Client: My target is a class I SAM-dependent methyltransferase from Cyanophyceae: MSILDLGCGNGSFSHIIAQAGYEVTGVDDSPSGIKFAQQTYSNCQFIQESIYDISPEKLGKKFDIIVAIDVIEHLFYPKELAKVAKKCLNSDGYLIVTTPYHGYWKNLALSIMGKWDQHLTVLWDGGHIKFFSIATLTELLKSQGFSNINFKFAGRLPFLWKDMICYSHI

The starting design is a 66-residue minibinder: MQELLDILDAFKDWNDPIPTRLAILAVIERVNVMRLTPEERERVKDAIRRLARAKGHEDLIPDLDQ

Here is the predicted structure of the unmutated complex.
Amino acid sequence: MSILDLGCGNGSFSHIIAQAGYEVTGVDDSPSGIKFAQQTYSNCQFIQESIYDISPEKLGKKFDIIVAIDVIEHLFYPKELAKVAKKCLNSDGYLIVTTPYHGYWKNLALSIMGKWDQHLTVLWDGGHIKFFSIATLTELLKSQGFSNINFKFAGRLPFLWKDMICYSHI
Amino acid sequence: MQELLDILDAFKDWNDPIPTRLAILAVIERVNVMRLTPEERERVKDAIRRLARAKGHEDLIPDLDQ
Repeated sequence: MSILDLGCGNGSFSHIIAQAGYEVTGVDDSPSGIKFAQQTYSNCQFIQESIYDISPEKLGKKFDIIVAIDVIEHLFYPKELAKVAKKCLNSDGYLIVTTPYHGYWKNLALSIMGKWDQHLTVLWDGGHIKFFSIATLTELLKSQGFSNINFKFAGRLPFLWKDMICYSHI
Repeated sequence: MQELLDILDAFKDWNDPIPTRLAILAVIERVNVMRLTPEERERVKDAIRRLARAKGHEDLIPDLDQ
């Protein structure tokens, strides 16, 4: 079973997945992250490339699972992540996306607590620029041909969750 | 620490083995890199073991032992 780790950074998660017996390819556009990963971990393939420029031809294969952990909130063109994932997935494959959760009650709580400046990451170059809800992430994935869209949430208080974990199929 | 426990708890009712296995592996990776007290680290490791055993993923438990 083959896994593509989109936005693999320095490769530490890719390495742990590979230790569990999966065939793992990591992709990241960071030269230093990929160099570290290639020098440090021999059980995975690491490729320096923008997620906008990958294809089955460049990767040399398709994948059973694609994971994109904390990637989509940084993208000017988040639909392109879904498009690339669709092209790179084998039939019956999974796309797993994680990103911060947003919803009416959480956004109201952020406003009441005066937390928006902190939450919007405006002083961080390359910070969060997309703030997905269940509805908007679902709409994005459906528009690109994904189905069976399911969510899990990390956080103790319903509707105030920190993160959402989205699983979908082509 | 509580963030990691919350992730594991999110998968206790999930029956698809692949997302559950990946969640366990993600928490294992985070245990290795996060600044945790020895007590906190062992609490998270115990939670990983419980989920792995409950879901039939005991093959992942050796990755906790360094």

What does the site look like?

Consultant: All structures and binding effects here are computed, not measured. The site spans a target helix and neighbouring strands. The binder's second helix lays Ile18, Leu22, Leu25 and Ala26 over a hydrophobic patch that includes target Phe13, Ile16, Ile17 and Ile65. Its first helix and the following loop bring Phe11 and Trp14 against the strands around target Tyr167. Polar links join binder Glu3 to target Lys162, binder Asp16 to target Tyr94, binder Arg21 to target Tyr22, and binder Glu29 to target Ser12.

Each mutant is built on and compared with the working design, meaning the best so far.

Client: What does P19F do, early in the binder's second helix?

Consultant: The predicted effect is neutral, so the working design keeps Pro19. Proline rests against target Tyr167, and phenylalanine also reaches target Tyr94 and Ile96. Binder Arg21 gains contacts too, but binder Phe11, Trp14 and Ile18 lose their respective contacts with target Tyr167, Asn150 and Ile65. The gains and losses may cancel.

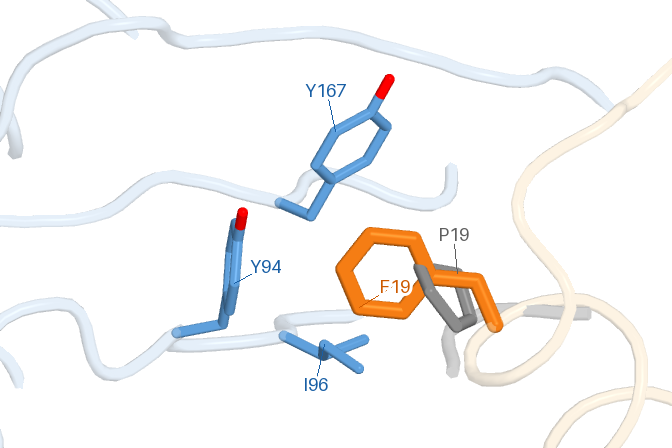
P19F beside target Tyr94, Ile96 and Tyr167, with the old side chain gray, the new one orange and the target's residues blue. Here and below, any dashes link polar atoms that lie close in one sampled model; the text counts only contacts that most of the models share.

Client: What about E3Y and D6W in the first helix, with L25N in the second?

Consultant: Together they are predicted to diminish binding greatly. The mutant cannot be placed reliably, so only the old contacts offer clues. Binder Glu3 forms a salt bridge with target Lys162, Asp6 lies against target Gly155, and Leu25 covers target Ile16 and Ala20. Losing the charge pair or the hydrophobic cover could each be costly.

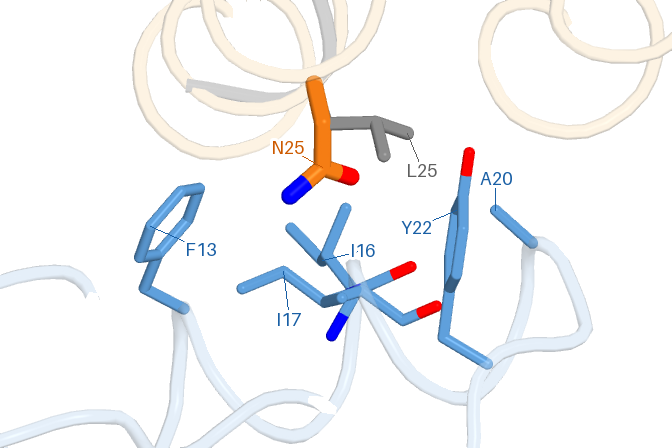
L25N, laid onto the working design's pose, near target Ile16, Ile17 and Ala20.

Client: How do A10S, L22N and I28V fare together?

Consultant: Their predicted effect is strongly negative, and no dependable pose emerges. Binder Ala10 and Ile28 only graze the target, whereas Leu22 sits against target Ile17 and Ile65. A polar amide between those hydrocarbon side chains is my main suspect, though this mutant doesn't isolate it.

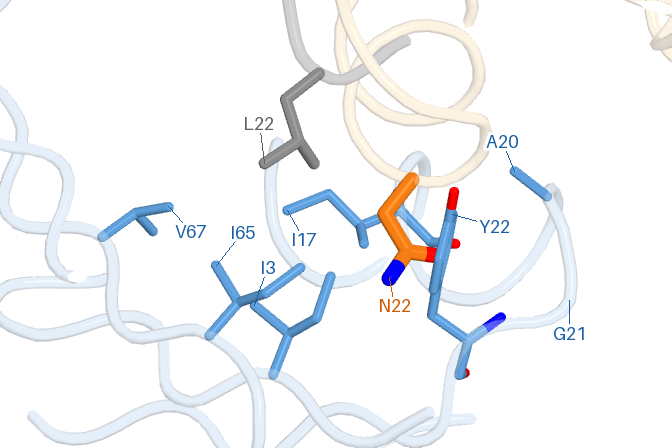
L22N, superimposed on the working design's pose, among target Ile3, Ile17, Ile65 and Val67.

Client: And A10W alone, in the first helix?

Consultant: It is predicted to diminish binding. Binder Ala10 just brushes target Lys152 and Phe153, and with tryptophan there the binder's placement becomes uncertain. A light contact need not mean that there is room for a large ring.

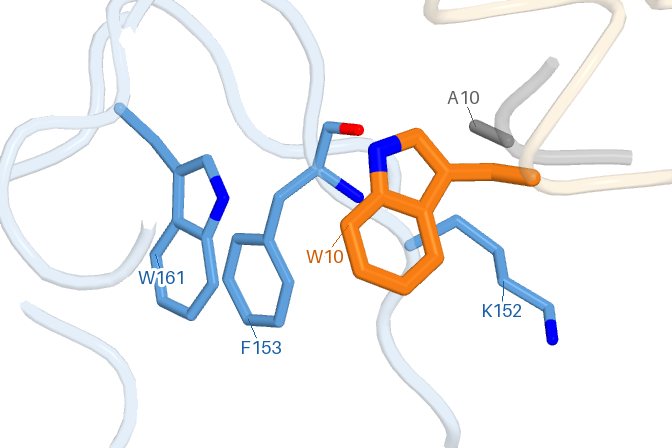
A10W beside target Lys152, Phe153 and Trp161.

Client: What happens with Q2T, D16L and A26G?

Consultant: The predicted effect is negative by a wide margin, with no trustworthy pose. Binder Gln2 hardly meets target Arg156, but the loop residue Asp16 leans on target Tyr94 and hydrogen-bonds to it, and Ala26 touches target Phe13. Leucine's side chain cannot make that bond, while glycine removes a methyl group and may loosen the helix. Either could contribute.

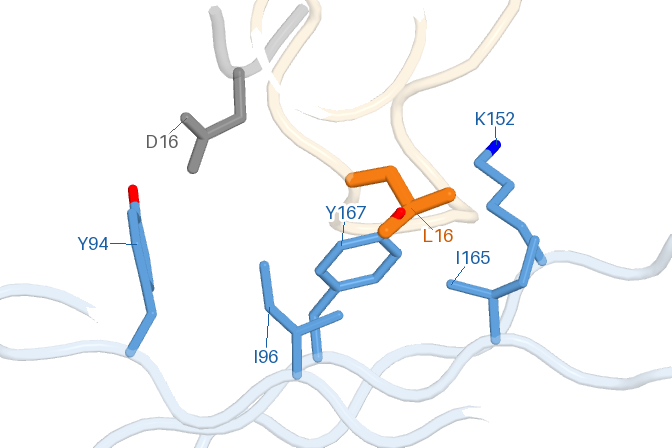
D16L, laid onto the working design's pose, near target Tyr94, Ile96 and Tyr167.

Client: Suppose the substitutions are E3K, L22V and L25A.

Consultant: That combination is predicted to diminish binding, and its bound arrangement is unclear. Lysine puts a positive charge where binder Glu3 pairs with target Lys162. Shortening both leucines probably also leaves target Ile16, Ile17 and Ile65 less well covered. The charge and size effects can't be separated here.

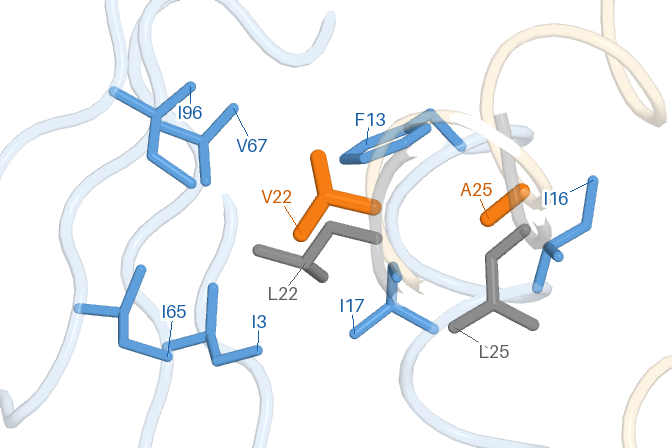
L22V and L25A facing target Phe13, Ile16, Ile17 and Ile65.

Client: What does E29V do, farther along the second helix?

Consultant: Its predicted effect is negative. Binder Glu29 hydrogen-bonds to target Ser12 while lying along target Phe13 and Ile16. The mutant has no reliable pose, but valine is shorter and lacks a polar tip, so it plausibly gives up both reach and the bond.

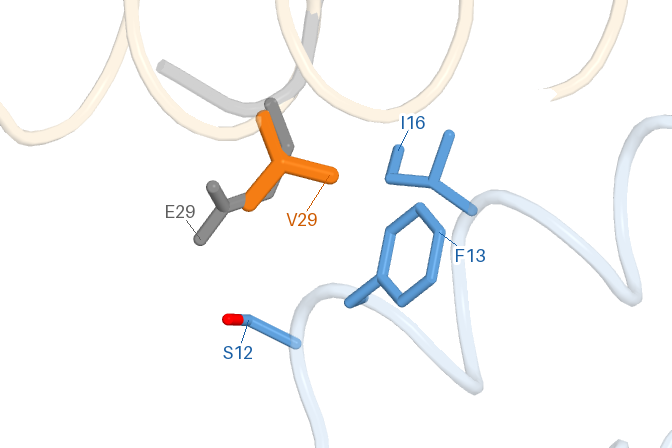
E29V beside target Ser12, Phe13 and Ile16.

Client: Back in the first helix, how does A10F do?

Consultant: Phenylalanine is predicted to diminish binding. Alanine's slight contact with target Lys152 and Phe153 gives way to an unsettled pose. As with tryptophan, the ring may be too bulky so close to the target's strand.

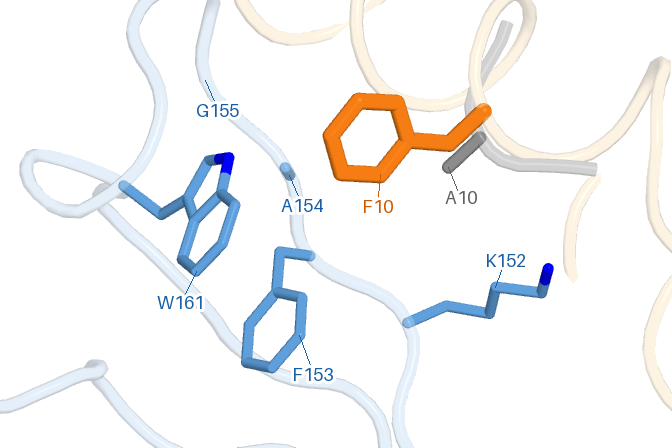
A10F near target Lys152, Phe153, Ala154 and Trp161.

Client: And Q2R, D6E and I28R together?

Consultant: The predicted effect is negative, and the new contacts can't be assigned. Binder Gln2 skims target Arg156, Asp6 meets target Gly155, and Ile28 skims target Ile16. The arginines would bring positive charge near a like charge and a hydrophobic side chain, but such light contacts don't establish a cause.

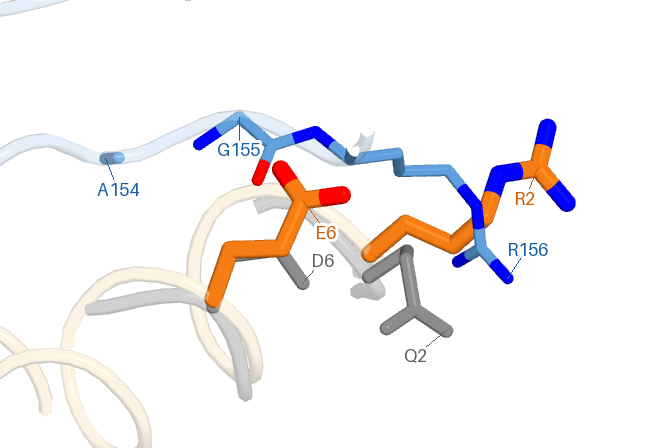
D6E and Q2R beside target Ala154, Gly155 and Arg156.

Client: What about A10Y?

Consultant: Tyrosine is also predicted to diminish binding. Like the other rings, it leaves no dependable pose where alanine sits lightly by target Lys152 and Phe153. The three aromatic substitutions together suggest that space at binder position 10 is limited.

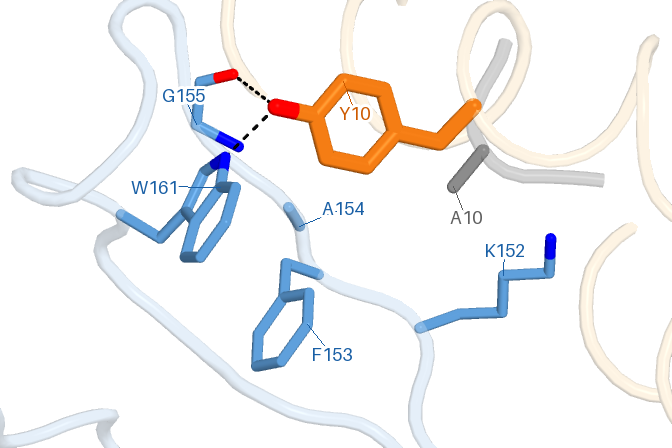
A10Y near target Lys152, Phe153, Gly155 and Trp161.

Client: How about I18L and L25F, with L60F in the fourth helix?

Consultant: They are predicted to diminish binding sharply, and the binder's position is unresolved. Binder Ile18 nestles against target Met1, Ile65 and Tyr94, Leu25 covers target Ile16 and Ala20, and Leu60 just reaches that same alanine. All three stay hydrophobic, so shape or size probably matters at one or more of them.

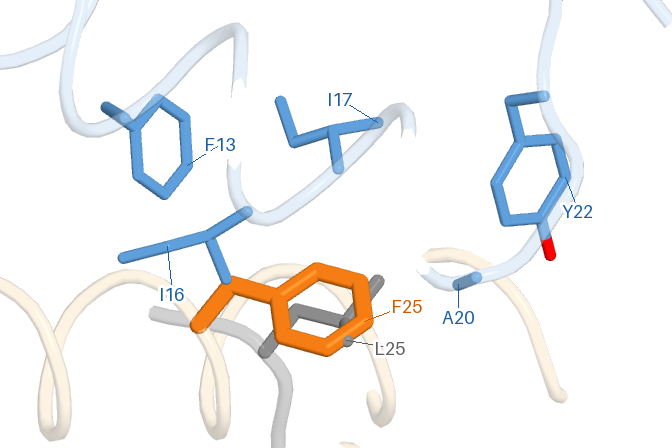
L25F facing target Phe13, Ile16, Ile17 and Ala20.

Client: What does W14E do, in the loop after the first helix?

Consultant: The predicted effect is strongly positive, and this mutant becomes the working design. Binder Trp14 lies against target Asn150, Lys152 and Tyr167. Glutamate lets go of the asparagine but stays against the other two, adding a salt bridge to the lysine and a hydrogen bond to the tyrosine. Binder Phe11 also shifts from target Tyr167 to Lys152. A carboxylate seems to suit this spot because it can pair with both the amine and the hydroxyl.

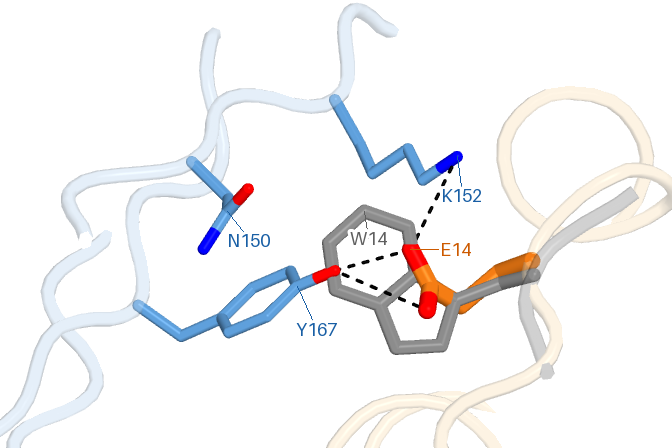
W14E beside target Asn150, Lys152 and Tyr167.

Client: With Glu14 in the binder, what about A26Y in the second helix?

Consultant: It is predicted to boost binding and joins the working design. Alanine touches only target Phe13, while tyrosine keeps that contact and extends to target Ile69. Binder Arg21 also settles against target Tyr22. The ring likely covers hydrophobic surface that a methyl group cannot reach.

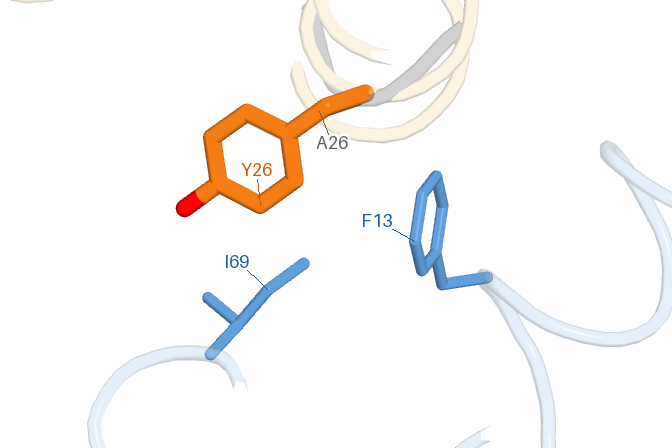
A26Y with target Phe13 and Ile69.

Client: And P19E?

Consultant: The predicted effect is negative, so proline stays. Either residue touches target Tyr167, but in the mutant binder Glu14 loses its hold on that tyrosine, and binder Asp16 loses its hydrogen bond to target Tyr94. New contacts from binder Phe11 and Arg21 apparently don't compensate. Another negative charge may unsettle the two acidic residues nearby.

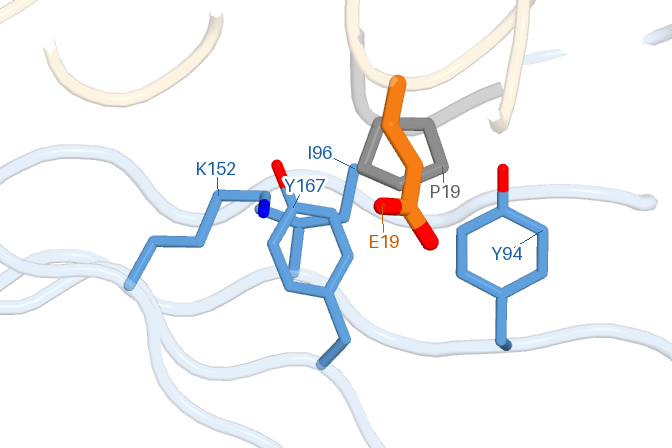
P19E among target Tyr94, Ile96, Lys152 and Tyr167.

Client: Next door, how does I18P fare?

Consultant: It is predicted to diminish binding severely, leaving no credible pose. Binder Ile18 spans target Met1, Ile65 and Tyr94. Proline has less reach, and it makes a run of three prolines that could distort the start of the second helix.

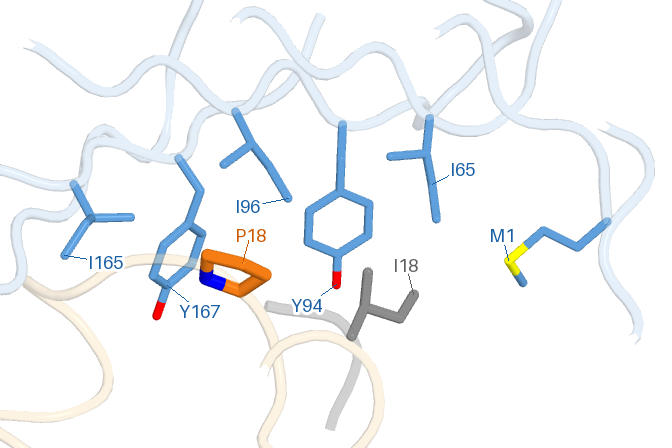
I18P, overlaid on the working design's pose, near target Met1, Ile65 and Tyr94.

Client: What comes of E3Q, I18M and L25T?

Consultant: A large negative effect is predicted. Binder Gln3 still touches target Lys162 but trades the salt bridge for a hydrogen bond to target Asp163. Binder Met18 gains target Tyr22 and loses Tyr94, while binder Thr25 gains target Phe13 and Ile17 and loses Ala20. Further contacts appear elsewhere, so touching more of the target is no guarantee. The lost charge pair or a hydroxyl on the hydrophobic patch may be responsible, but neither is isolated.

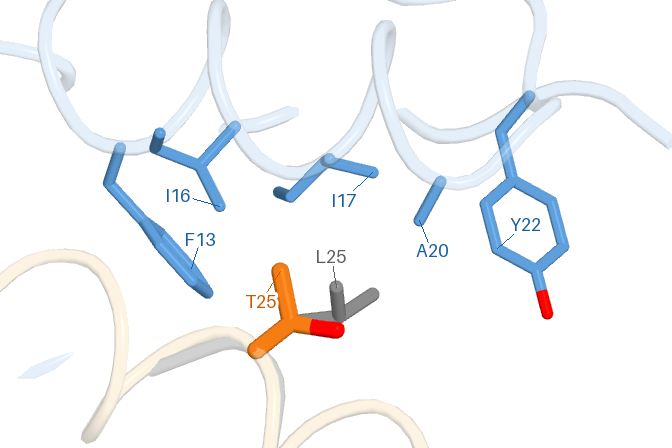
L25T facing target Phe13, Ile16, Ile17 and Ala20.

Client: What comes of Q2Y, I18V and D63L?

Consultant: This set is predicted to boost binding, and all three enter the working design. Binder Tyr2, like glutamine, only grazes target Arg156. Binder Val18 keeps target Ile65 and Tyr94 but releases Met1. In the fourth helix, Leu63 rests against target Gln19 and Ala20, which aspartate scarcely reaches. Elsewhere, binder Asp6 gains a salt bridge to target Arg156 and binder Leu22 gains contact with target Ile17 and Ile96, though binder Arg21 eases off target Tyr22. The new leucine is a plausible contributor, but the credit belongs to the set.

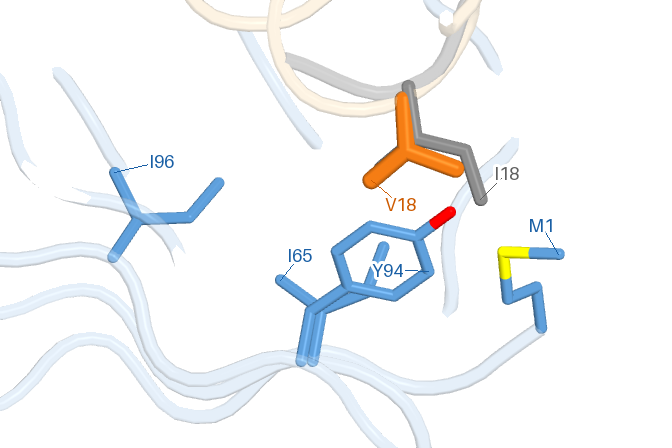
I18V beside target Met1, Ile65, Tyr94 and Ile96.

Client: How do A10Y, F11Y and L25D do?

Consultant: Their predicted effect is heavily negative, with no reliable placement. A10Y is already unfavorable alone in the starting design. Binder Phe11 lies against target Lys152 and Ile165, where an added hydroxyl may not fit. Aspartate in place of binder Leu25 would press a charge against target Ile16 and Ala20, which is probably costly too.

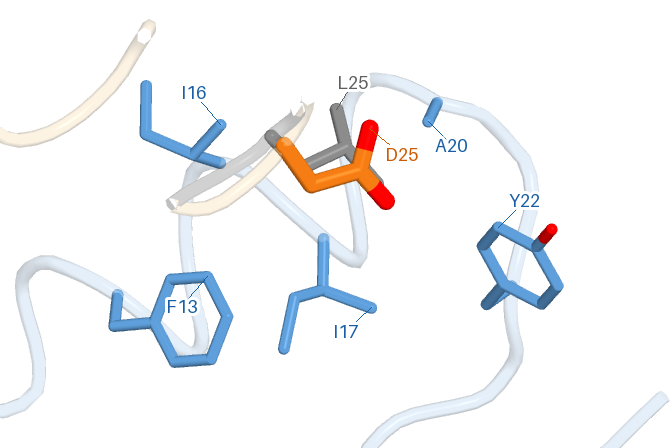
L25D, laid onto the working design's pose, near target Ile16, Ile17 and Ala20.

Client: And V18F?

Consultant: It is predicted to diminish binding, so valine stays. Phenylalanine keeps target Ile65 and adds Met1, Ile3, Tyr22 and Ile96, but leaves target Tyr94, which binder Pro19 now touches. The salt bridge from binder Asp6 to target Arg156 also disappears. Accommodating the ring may shift the binder enough to disturb that distant pair.

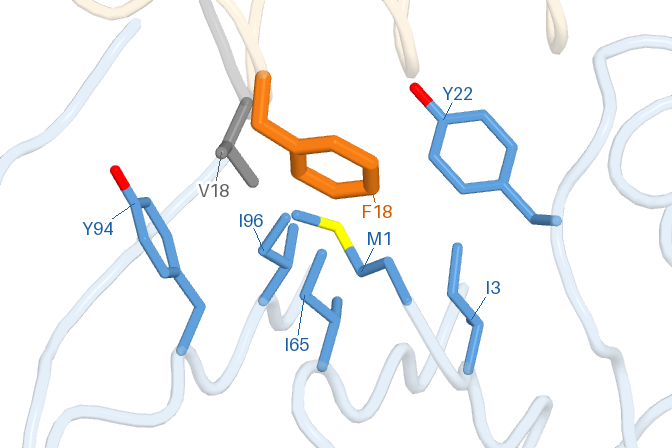
V18F among target Met1, Ile3, Tyr22, Ile65, Tyr94 and Ile96.

Client: Which design is best overall?

Consultant: The one carrying Q2Y, W14E, I18V, A26Y and D63L. Together these are predicted to boost binding greatly over the start, with a confidently modelled interface. Its sequence is: MYELLDILDAFKDENDPVPTRLAILYVIERVNVMRLTPEERERVKDAIRRLARAKGHEDLIPLLDQ

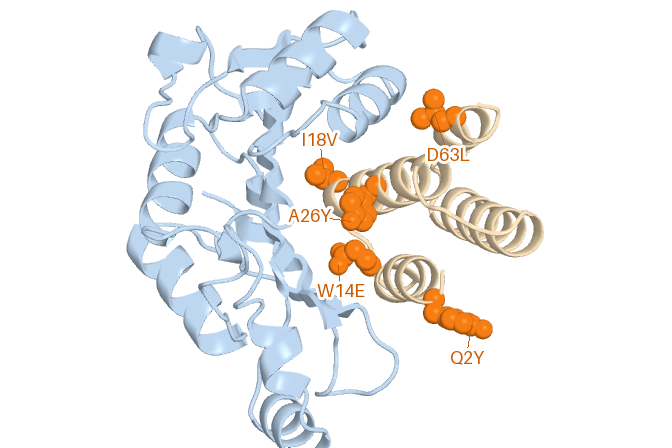
The final complex, with the target pale blue, the binder pale orange and the side chains that differ from the start as orange spheres.

Client: So what does this target want from a binder?

Consultant: The predictions favor a closely fitted hydrophobic centre. On the binder, that means a modest branched residue such as Val18 against target Ile65 and Tyr94, Leu22 and Leu25 along the target helix, and Tyr26 reaching target Phe13 and Ile69. Binder Phe11 and Leu63 extend the cover to target Ile165 and Ala20 respectively.

Around that centre they favor matched polar partners. The clearest is binder Glu14, with target Lys152 and Tyr167. Binder Glu3, Asp6 and Asp13 pair with target Lys162, Arg156 and Lys152, while binder Asp16, Arg21 and Glu29 hydrogen-bond to target Tyr94, Tyr22 and Ser12.

In the binder, they disfavor aromatic rings at position 10, proline or phenylalanine at 18, glutamate at 19 and valine at 29. Shorter or polar replacements for Leu22 and Leu25, and the loss of Glu3, also look best avoided, though that evidence comes only from combined substitutions.